Shaping an antibody against a Bacillus DUF4183 domain

The surface this antibody covers is made mostly of β-strands, bordered by loops and short helical stretches. It offers hydrophobic side chains to rest against and exposed backbone groups that can form hydrogen bonds. The target is a DUF4183 domain-containing protein from Bacillus, and the binder is an antibody Fv.

Target sequence: MALQLMKLALRVTPDVTVEPVSTKYFYVAPTDLDVAASPFAIDAGAFFNDSGNAVTLLDIPANSYVNLSINGVPQMNGMFSYLAGAAGTGNVTINLQPSDTPILAGTPIVLEPV

Starting design: VH: QVQLVQSGAEVKKPGASVKVSCKASGYTFTDYAIHWVRQAPGQGLEWMGYIEADDGATKYHQNFKDRVTMTRDTSISTAYMELSRLRSDDTAVYYCARLRHPDGIPSPFLYWGQGTTVTVSS VL: DIVMSQSPSSLSASVGDRVTITCKSSQSLSDSRGTNNFLAWYQQKPGKSPKLLIYWASRLQSGVPDRFSGSGSGTDFTLTISSLQPEDFATYYCQQWLNGYTFGQGTKLEIK

Modelled complex:
Amino acid sequence: MALQLMKLALRVTPDVTVEPVSTKYFYVAPTDLDVAASPFAIDAGAFFNDSGNAVTLLDIPANSYVNLSINGVPQMNGMFSYLAGAAGTGNVTINLQPSDTPILAGTPIVLEPV
Amino acid sequence: QVQLVQSGAEVKKPGASVKVSCKASGYTFTDYAIHWVRQAPGQGLEWMGYIEADDGATKYHQNFKDRVTMTRDTSISTAYMELSRLRSDDTAVYYCARLRHPDGIPSPFLYWGQGTTVTVSS
Amino acid sequence: DIVMSQSPSSLSASVGDRVTITCKSSQSLSDSRGTNNFLAWYQQKPGKSPKLLIYWASRLQSGVPDRFSGSGSGTDFTLTISSLQPEDFATYYCQQWLNGYTFGQGTKLEIK
Repeated sequence: MALQLMKLALRVTPDVTVEPVSTKYFYVAPTDLDVAASPFAIDAGAFFNDSGNAVTLLDIPANSYVNLSINGVPQMNGMFSYLAGAAGTGNVTINLQPSDTPILAGTPIVLEPV
Repeated sequence: QVQLVQSGAEVKKPGASVKVSCKASGYTFTDYAIHWVRQAPGQGLEWMGYIEADDGATKYHQNFKDRVTMTRDTSISTAYMELSRLRSDDTAVYYCARLRHPDGIPSPFLYWGQGTTVTVSS
Repeated sequence: DIVMSQSPSSLSASVGDRVTITCKSSQSLSDSRGTNNFLAWYQQKPGKSPKLLIYWASRLQSGVPDRFSGSGSGTDFTLTISSLQPEDFATYYCQQWLNGYTFGQGTKLEIK
């Protein structure tokens, strides 16, 4: 008696669509943020989105590259850190070095996960 | 110099309400939130919540959300904490405190009021 | 809430002693790079409001004597007083500010 083995030949090709997500989170310093008082952990709820609405969630996908700019100047990765999350949990922490200048009142700080 | 000056001691009966004031000076009141922390006799510190001075937005700890109301009057740089339906275990010193950093930047409590003793007894 | 546990609850020491107080959190207090820890230490004397000593686990608040130091990361933190002075007899609290605000139960430091 010969065994016939019927093998299911299933090739799964996922339908992958790349949709770049570009979300910007804006914070404006209300007072001077002096180097001596660094670091500054800006709460997720203190940011505004592209529509000018208060943010309820700092959504930073695990595989994203994160840009931070201060007054339009991109910051090196060592100058900031973050925790994704909602207000009270998520934050962006800025680590000014002794040689840096203070962040003046009115300065926009922009976080952009790409 | 930053100062937070609180209203005087209060004695209340169970079921009553208490309203403690905290007058701020030495900084721009609307740039910083006012937090409230209490300490029962011989016990540790318990965070109650905060009010943002500029827009009056509040956040309350879950243990107090049904009984606490925080308000402020920007014209006199004063914050208020009202606790209702008082119980004997609400006997504590109530502190107002301000963070090191302005609204939106959490930090430890750098400036503290002198405390207001609230005693709840029959 | 993030639970903060201090050890010991009380401690007796003499002037000049080195004192160590520990604090443990129920969750990591570190940020994404592991360099910033959301932990503070306070001193409180009887009848007085708390005084900030240390923030960011190891940064000394302005006006605080340098015999105070903080160390640790993640979930385990230490406050050290290198040479105890008479004015250091007080209760000490650790506090996290990563998610809400919670304090340790306190460590009472008494003169021996």

Binder residues are marked HC (heavy chain) or LC (light chain), and unmarked residues belong to the target. Numbering runs sequentially along each chain and follows no antibody scheme. Every structure and outcome here is a computer prediction rather than a measurement. Each mutant is made from, and compared with, the best design so far, called the current lead.

1. Problem: True or false: LC D31→Q/LC F38→L strengthens predicted binding. Solution: False; predicted binding gets far weaker. Both positions lie in CDR-L1. In the current lead, LC D31 sits against S81 and hydrogen-bonds to it, while the ring of LC F38 covers A41. The mutant cannot be placed reliably on the target, so its contacts are unknown. The longer, neutral glutamine may misplace the hydrogen bond, and leucine may cover A41 less well, but their effects cannot be separated. Both replacements are dropped.

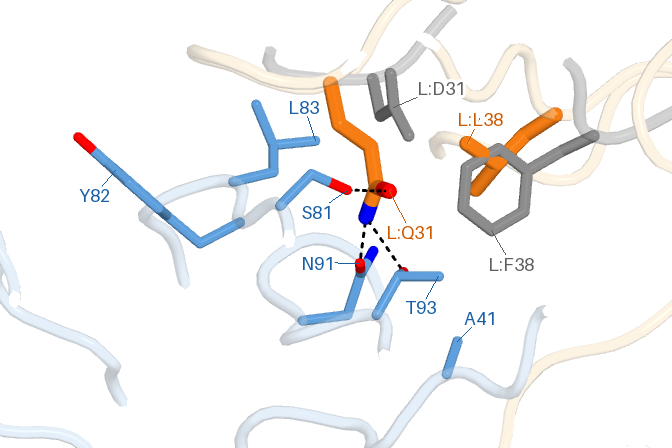
LC D31→Q/LC F38→L beside target A41, S81, Y82, L83, N91 and T93, with old side chains gray, new ones orange and target residues blue. Throughout, dashed lines are the polar contacts of just the one model drawn; the text goes by what most predictions agree on, which may be fewer bonds.

2. Problem: Is HC A57→D bad news for modelled binding? Solution: No, the prediction is neutral. Neither alanine nor aspartate at this CDR-H2 position keeps a steady contact with the target, so the added charge probably has nothing to act on. The starting design remains the current lead.

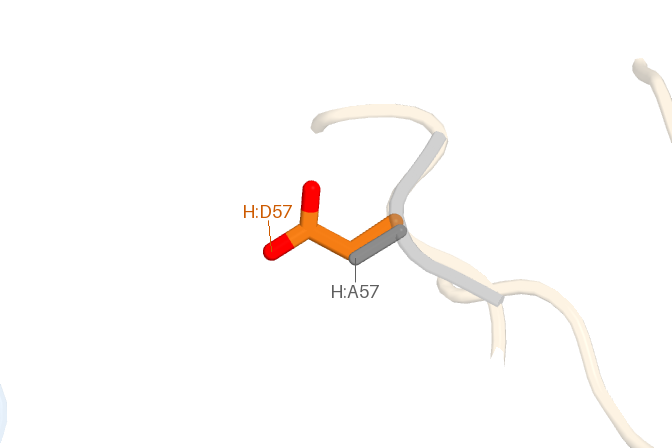
HC A57→D, with no target residue near enough to be drawn.

3. Problem: Could you say whether LC S32→N is a favourable change? Solution: Yes, it is predicted to be favourable. In CDR-L1, LC S32 hydrogen-bonds to the backbone of Y82. Asparagine keeps such a bond, adds one between the two backbones and rests against Y82. Nearby, LC N36 gains a hydrogen bond to S81. The longer amide side chain seems to help the loop settle along this target strand. The replacement joins the current lead.

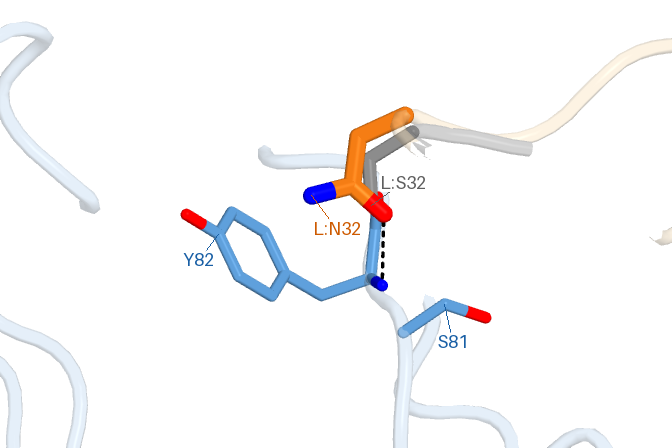
LC S32→N beside target S81 and Y82.

4. Problem: True or false: LC L98→G improves computed binding. Solution: False; computed binding weakens. LC L98, in CDR-L3, only grazes L83, G88, T89 and N91. Glycine keeps faint contact with G88 and T89 alone, and LC N36 loses its hydrogen bond to N95. Even a lightly engaged leucine may fill useful space, or the flexibility of glycine may unsettle neighbouring loops. Leucine stays.

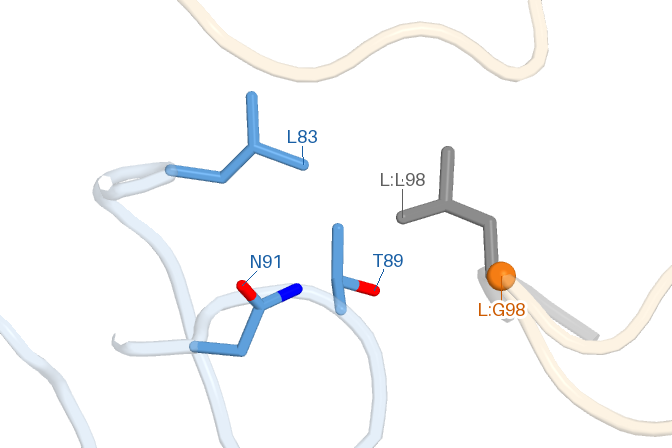
LC L98→G near target L83, T89 and N91.

5. Problem: Does HC K59→G/LC D31→G spell trouble for binding? Solution: Yes, predicted binding suffers greatly. HC K59, in CDR-H2, just brushes G88, whereas LC D31 hydrogen-bonds to S81 and lies against both S81 and L83. With two glycines, no dependable bound arrangement emerges. Removing the more engaged aspartate is a plausible cause, although the heavy-chain replacement could also contribute. Neither is kept.

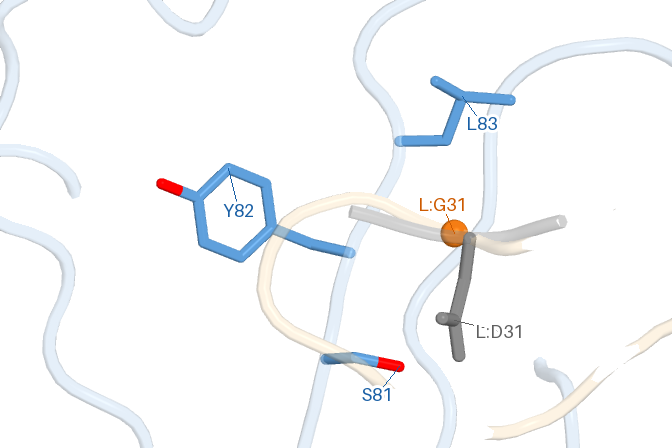
LC D31→G beside target S81, Y82 and L83.

6. Problem: Would you call LC W56→L a favourable replacement? Solution: No, the prediction is strongly unfavourable. This CDR-L2 tryptophan spreads across P39, A41 and T93, and the leucine mutant has no trustworthy placement on the target. These small target side chains probably form a shallow patch that a broad, flat indole can cover and a branched leucine cannot. Tryptophan is retained.

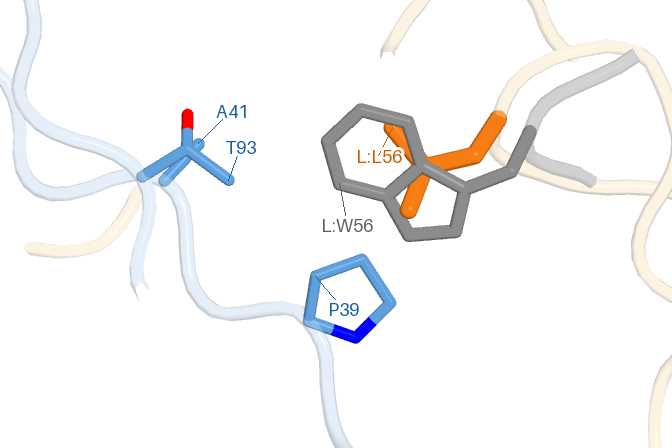
LC W56→L with target P39, A41 and T93.

7. Problem: True or false: HC I105→L strengthens modelled binding. Solution: True, modelled binding improves. In CDR-H3, isoleucine contacts F40, A41 and I42. Leucine contacts only I42, while HC R100 gains a hydrogen bond to the backbone of A37. Moving the side-chain branch away from the backbone may let the loop sit more comfortably, but the contacts do not clearly explain the gain. This mutant becomes the current lead.

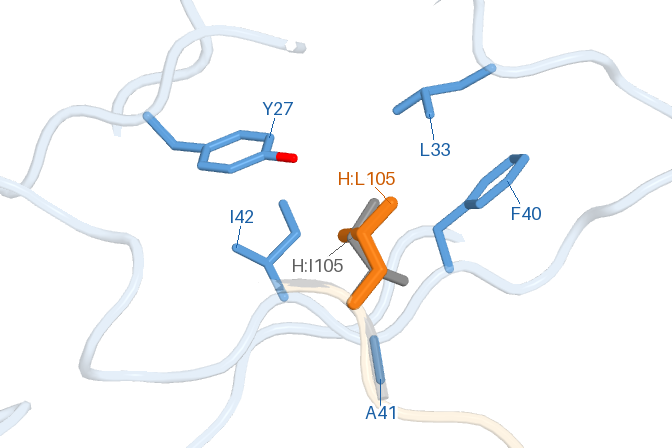
HC I105→L among target Y27, L33, F40, A41 and I42.

8. Problem: Is LC D31→N/LC N32→R bad news for binding? Solution: Yes, binding is expected to suffer. LC N31 keeps the hydrogen bond to S81 and adds others to N91 and T93, but gives up the aspartate's close fit against S81 and L83. LC R32 still touches Y82 and pairs with its backbone, yet lacks the asparagine's additional bond to that backbone. Elsewhere, LC N36 gains contact with T93, while HC R100 and LC R33 lose their bonds to the backbones of A37 and N77, respectively. The new hydrogen bonds apparently fail to offset the losses, though neither replacement can be blamed alone. Both are set aside.

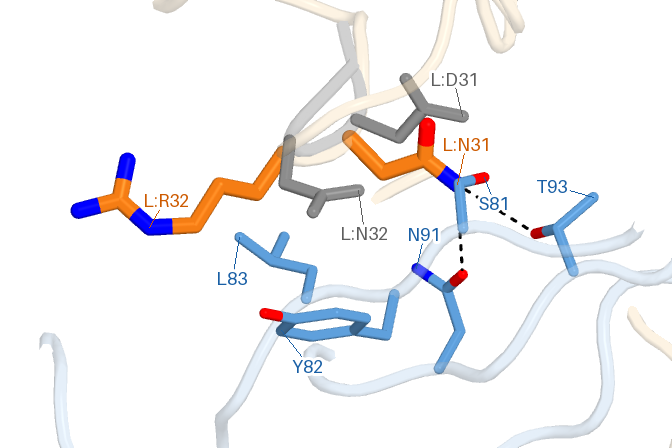
LC D31→N/LC N32→R beside target S81, Y82, L83, N91 and T93.

9. Problem: Could you say whether LC R33→K favours binding? Solution: It is predicted to be neutral, neither favourable nor harmful. In CDR-L1, both side chains hydrogen-bond to the backbones of N77 and F80 and lie against S81, although lysine loses the packing against N77. A long, positively charged donor suits backbone carbonyls, and either residue seems able to fill that role. The current lead keeps arginine.

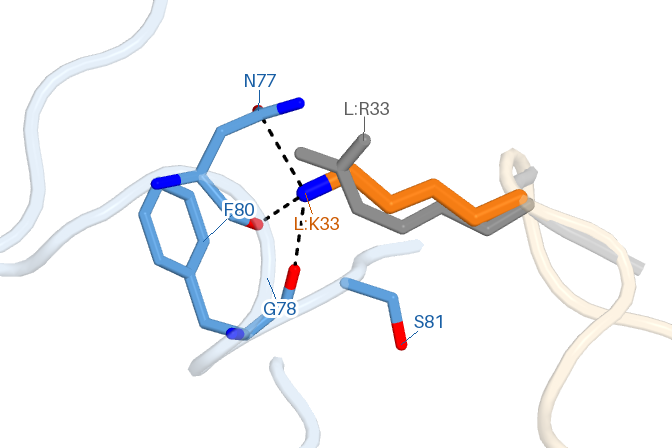
LC R33→K near target N77, G78, F80 and S81.

10. Problem: True or false: HC H101→W/LC F38→W tightens predicted binding. Solution: False; predicted binding gets much weaker. HC H101, in CDR-H3, rests on F40 and hydrogen-bonds to the backbone of A37. Tryptophan there loses both interactions and leans on T31, L33 and A37 instead. LC W38 touches A41 and N91, as phenylalanine does. HC R100 also loses its bond to A37, HC P106 gains contact with A41, and LC R59 trades contact with P39 for a bond to the S38 backbone. The added bulk may distort the fit, but either tryptophan could be responsible. The pair is dropped.

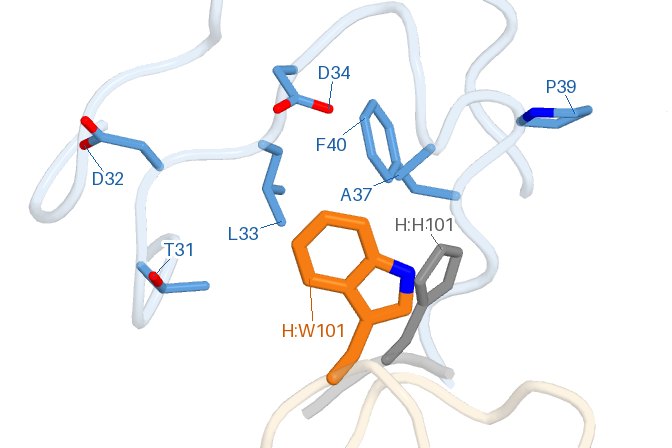
HC H101→W with nearby target residues including T31, L33, A37 and F40.

11. Problem: Does HC P106→I/LC R59→K spell trouble for binding? Solution: No, good news: computed binding rises. HC P106, in CDR-H3, touches D43. Isoleucine keeps that contact, rests on A41 and forms a backbone-to-backbone hydrogen bond with it, plausibly because it supplies the backbone NH that proline lacks. In CDR-L2, LC R59 lies against P39, whereas lysine bonds to the backbones of A36 and S38. HC R100 and HC H101 both lose their bonds to A37, which suggests those bonds are dispensable. Either replacement may drive the gain, and both enter the current lead.

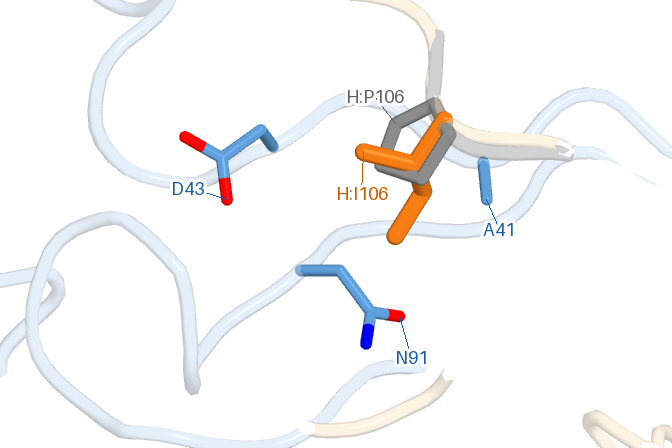
HC P106→I beside target A41, D43 and N91.

12. Problem: Would you call LC R33→K favourable in this updated lead? Solution: The prediction is again neutral. Lysine preserves the bonds to the N77 and F80 backbones and the contact with S81. It exchanges arginine's packing against N77 for a further hydrogen bond to that residue, apparently an even trade. Arginine stays.

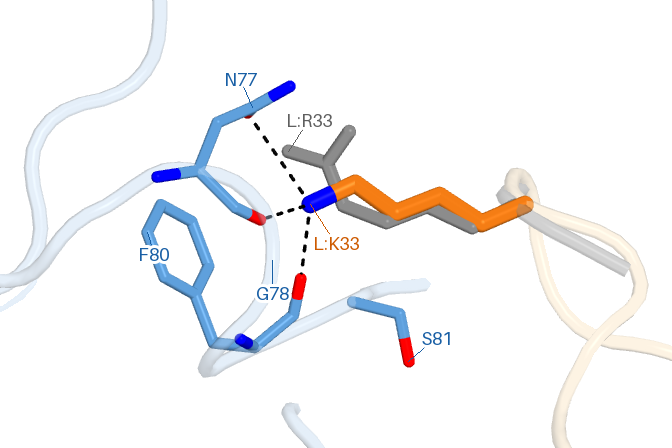
LC R33→K with target N77, G78, F80 and S81.

13. Problem: True or false: HC H101→Q/LC R33→K strengthens modelled binding. Solution: False; modelled binding is essentially unchanged. Glutamine rests on F40 as histidine does and restores a hydrogen bond to the A37 backbone. Lysine keeps the bonds to N77 and F80 and the contact with S81, but not the packing against N77. HC I106 gains contact with N91, and LC K59 with P39. Both replacements seem to preserve the existing roles, and the extra contacts bring no clear benefit. The current lead stands.

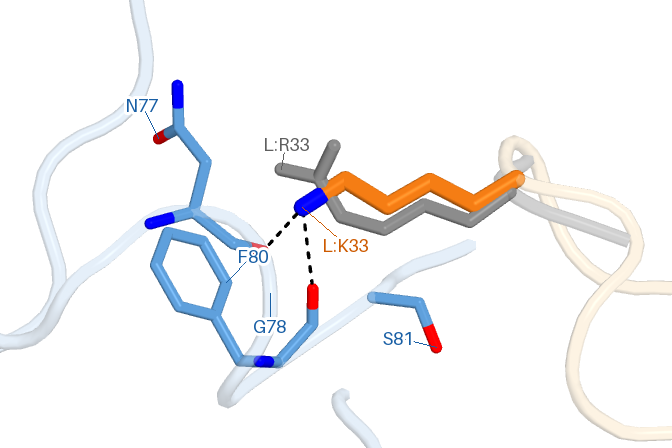
LC R33→K alongside target N77, G78, F80 and S81.

14. Problem: Is HC A53→G bad news for computed binding? Solution: No, the predicted effect is neutral. This CDR-H2 position makes no lasting target contact with or without its methyl group, which probably explains the tolerance. Alanine is kept.

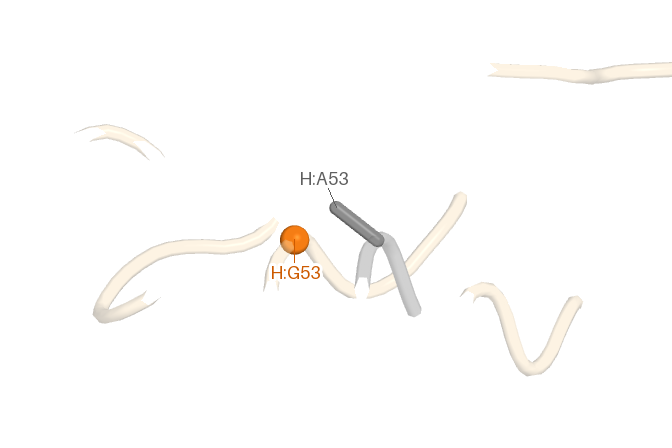
HC A53→G, with no target residue close enough to show.

The best design is the mutant from problem 11, carrying HC I105→L/HC P106→I/LC S32→N/LC R59→K. It is predicted to bind far better than the starting design, with moderate confidence in the modelled interface.

Final design: VH: QVQLVQSGAEVKKPGASVKVSCKASGYTFTDYAIHWVRQAPGQGLEWMGYIEADDGATKYHQNFKDRVTMTRDTSISTAYMELSRLRSDDTAVYYCARLRHPDGLISPFLYWGQGTTVTVSS VL: DIVMSQSPSSLSASVGDRVTITCKSSQSLSDNRGTNNFLAWYQQKPGKSPKLLIYWASKLQSGVPDRFSGSGSGTDFTLTISSLQPEDFATYYCQQWLNGYTFGQGTKLEIK

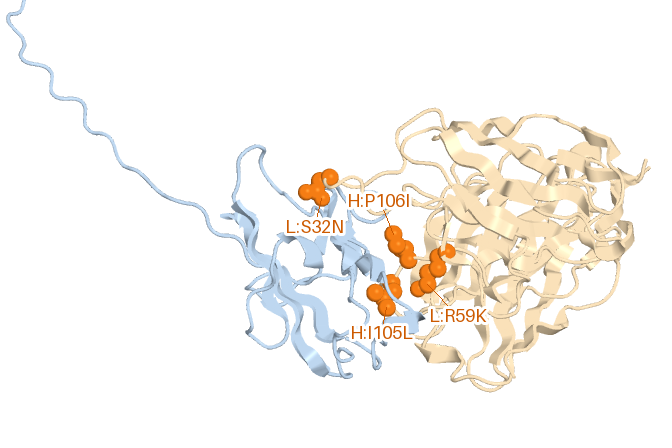
The whole final complex, with the target pale blue, the binder pale orange and the side chains that differ from the start as orange spheres.

The predictions favour a binder that pairs with the target's exposed backbone along two strands. At A41 to D43, CDR-H3 does this through HC G104 and HC I106, with HC L105 lying against F40 and I42. Leucine is preferred to isoleucine at HC 105. A hydrophobic residue with a backbone NH appears to suit HC 106, though it is tested only together with lysine at LC 59, which reaches the A36 and S38 backbones. Along F80 to L83, the favoured CDR-L1 has aspartate at LC 31, asparagine at LC 32 and either arginine or lysine at LC 33.

Around these strands, the predictions favour tryptophan at LC 56 over P39, A41 and T93, and leucine at LC 98 beside L83. Phenylalanine is the safest choice at LC 38, and histidine or glutamine serves at HC 101. They argue against shrinking LC 56 or LC 98 and, on evidence from paired replacements only, against changing LC D31 or LC F38 or putting tryptophan at HC 101. The replacements tried at HC 53 and HC 57, which lack steady target contact, offer no predicted gain.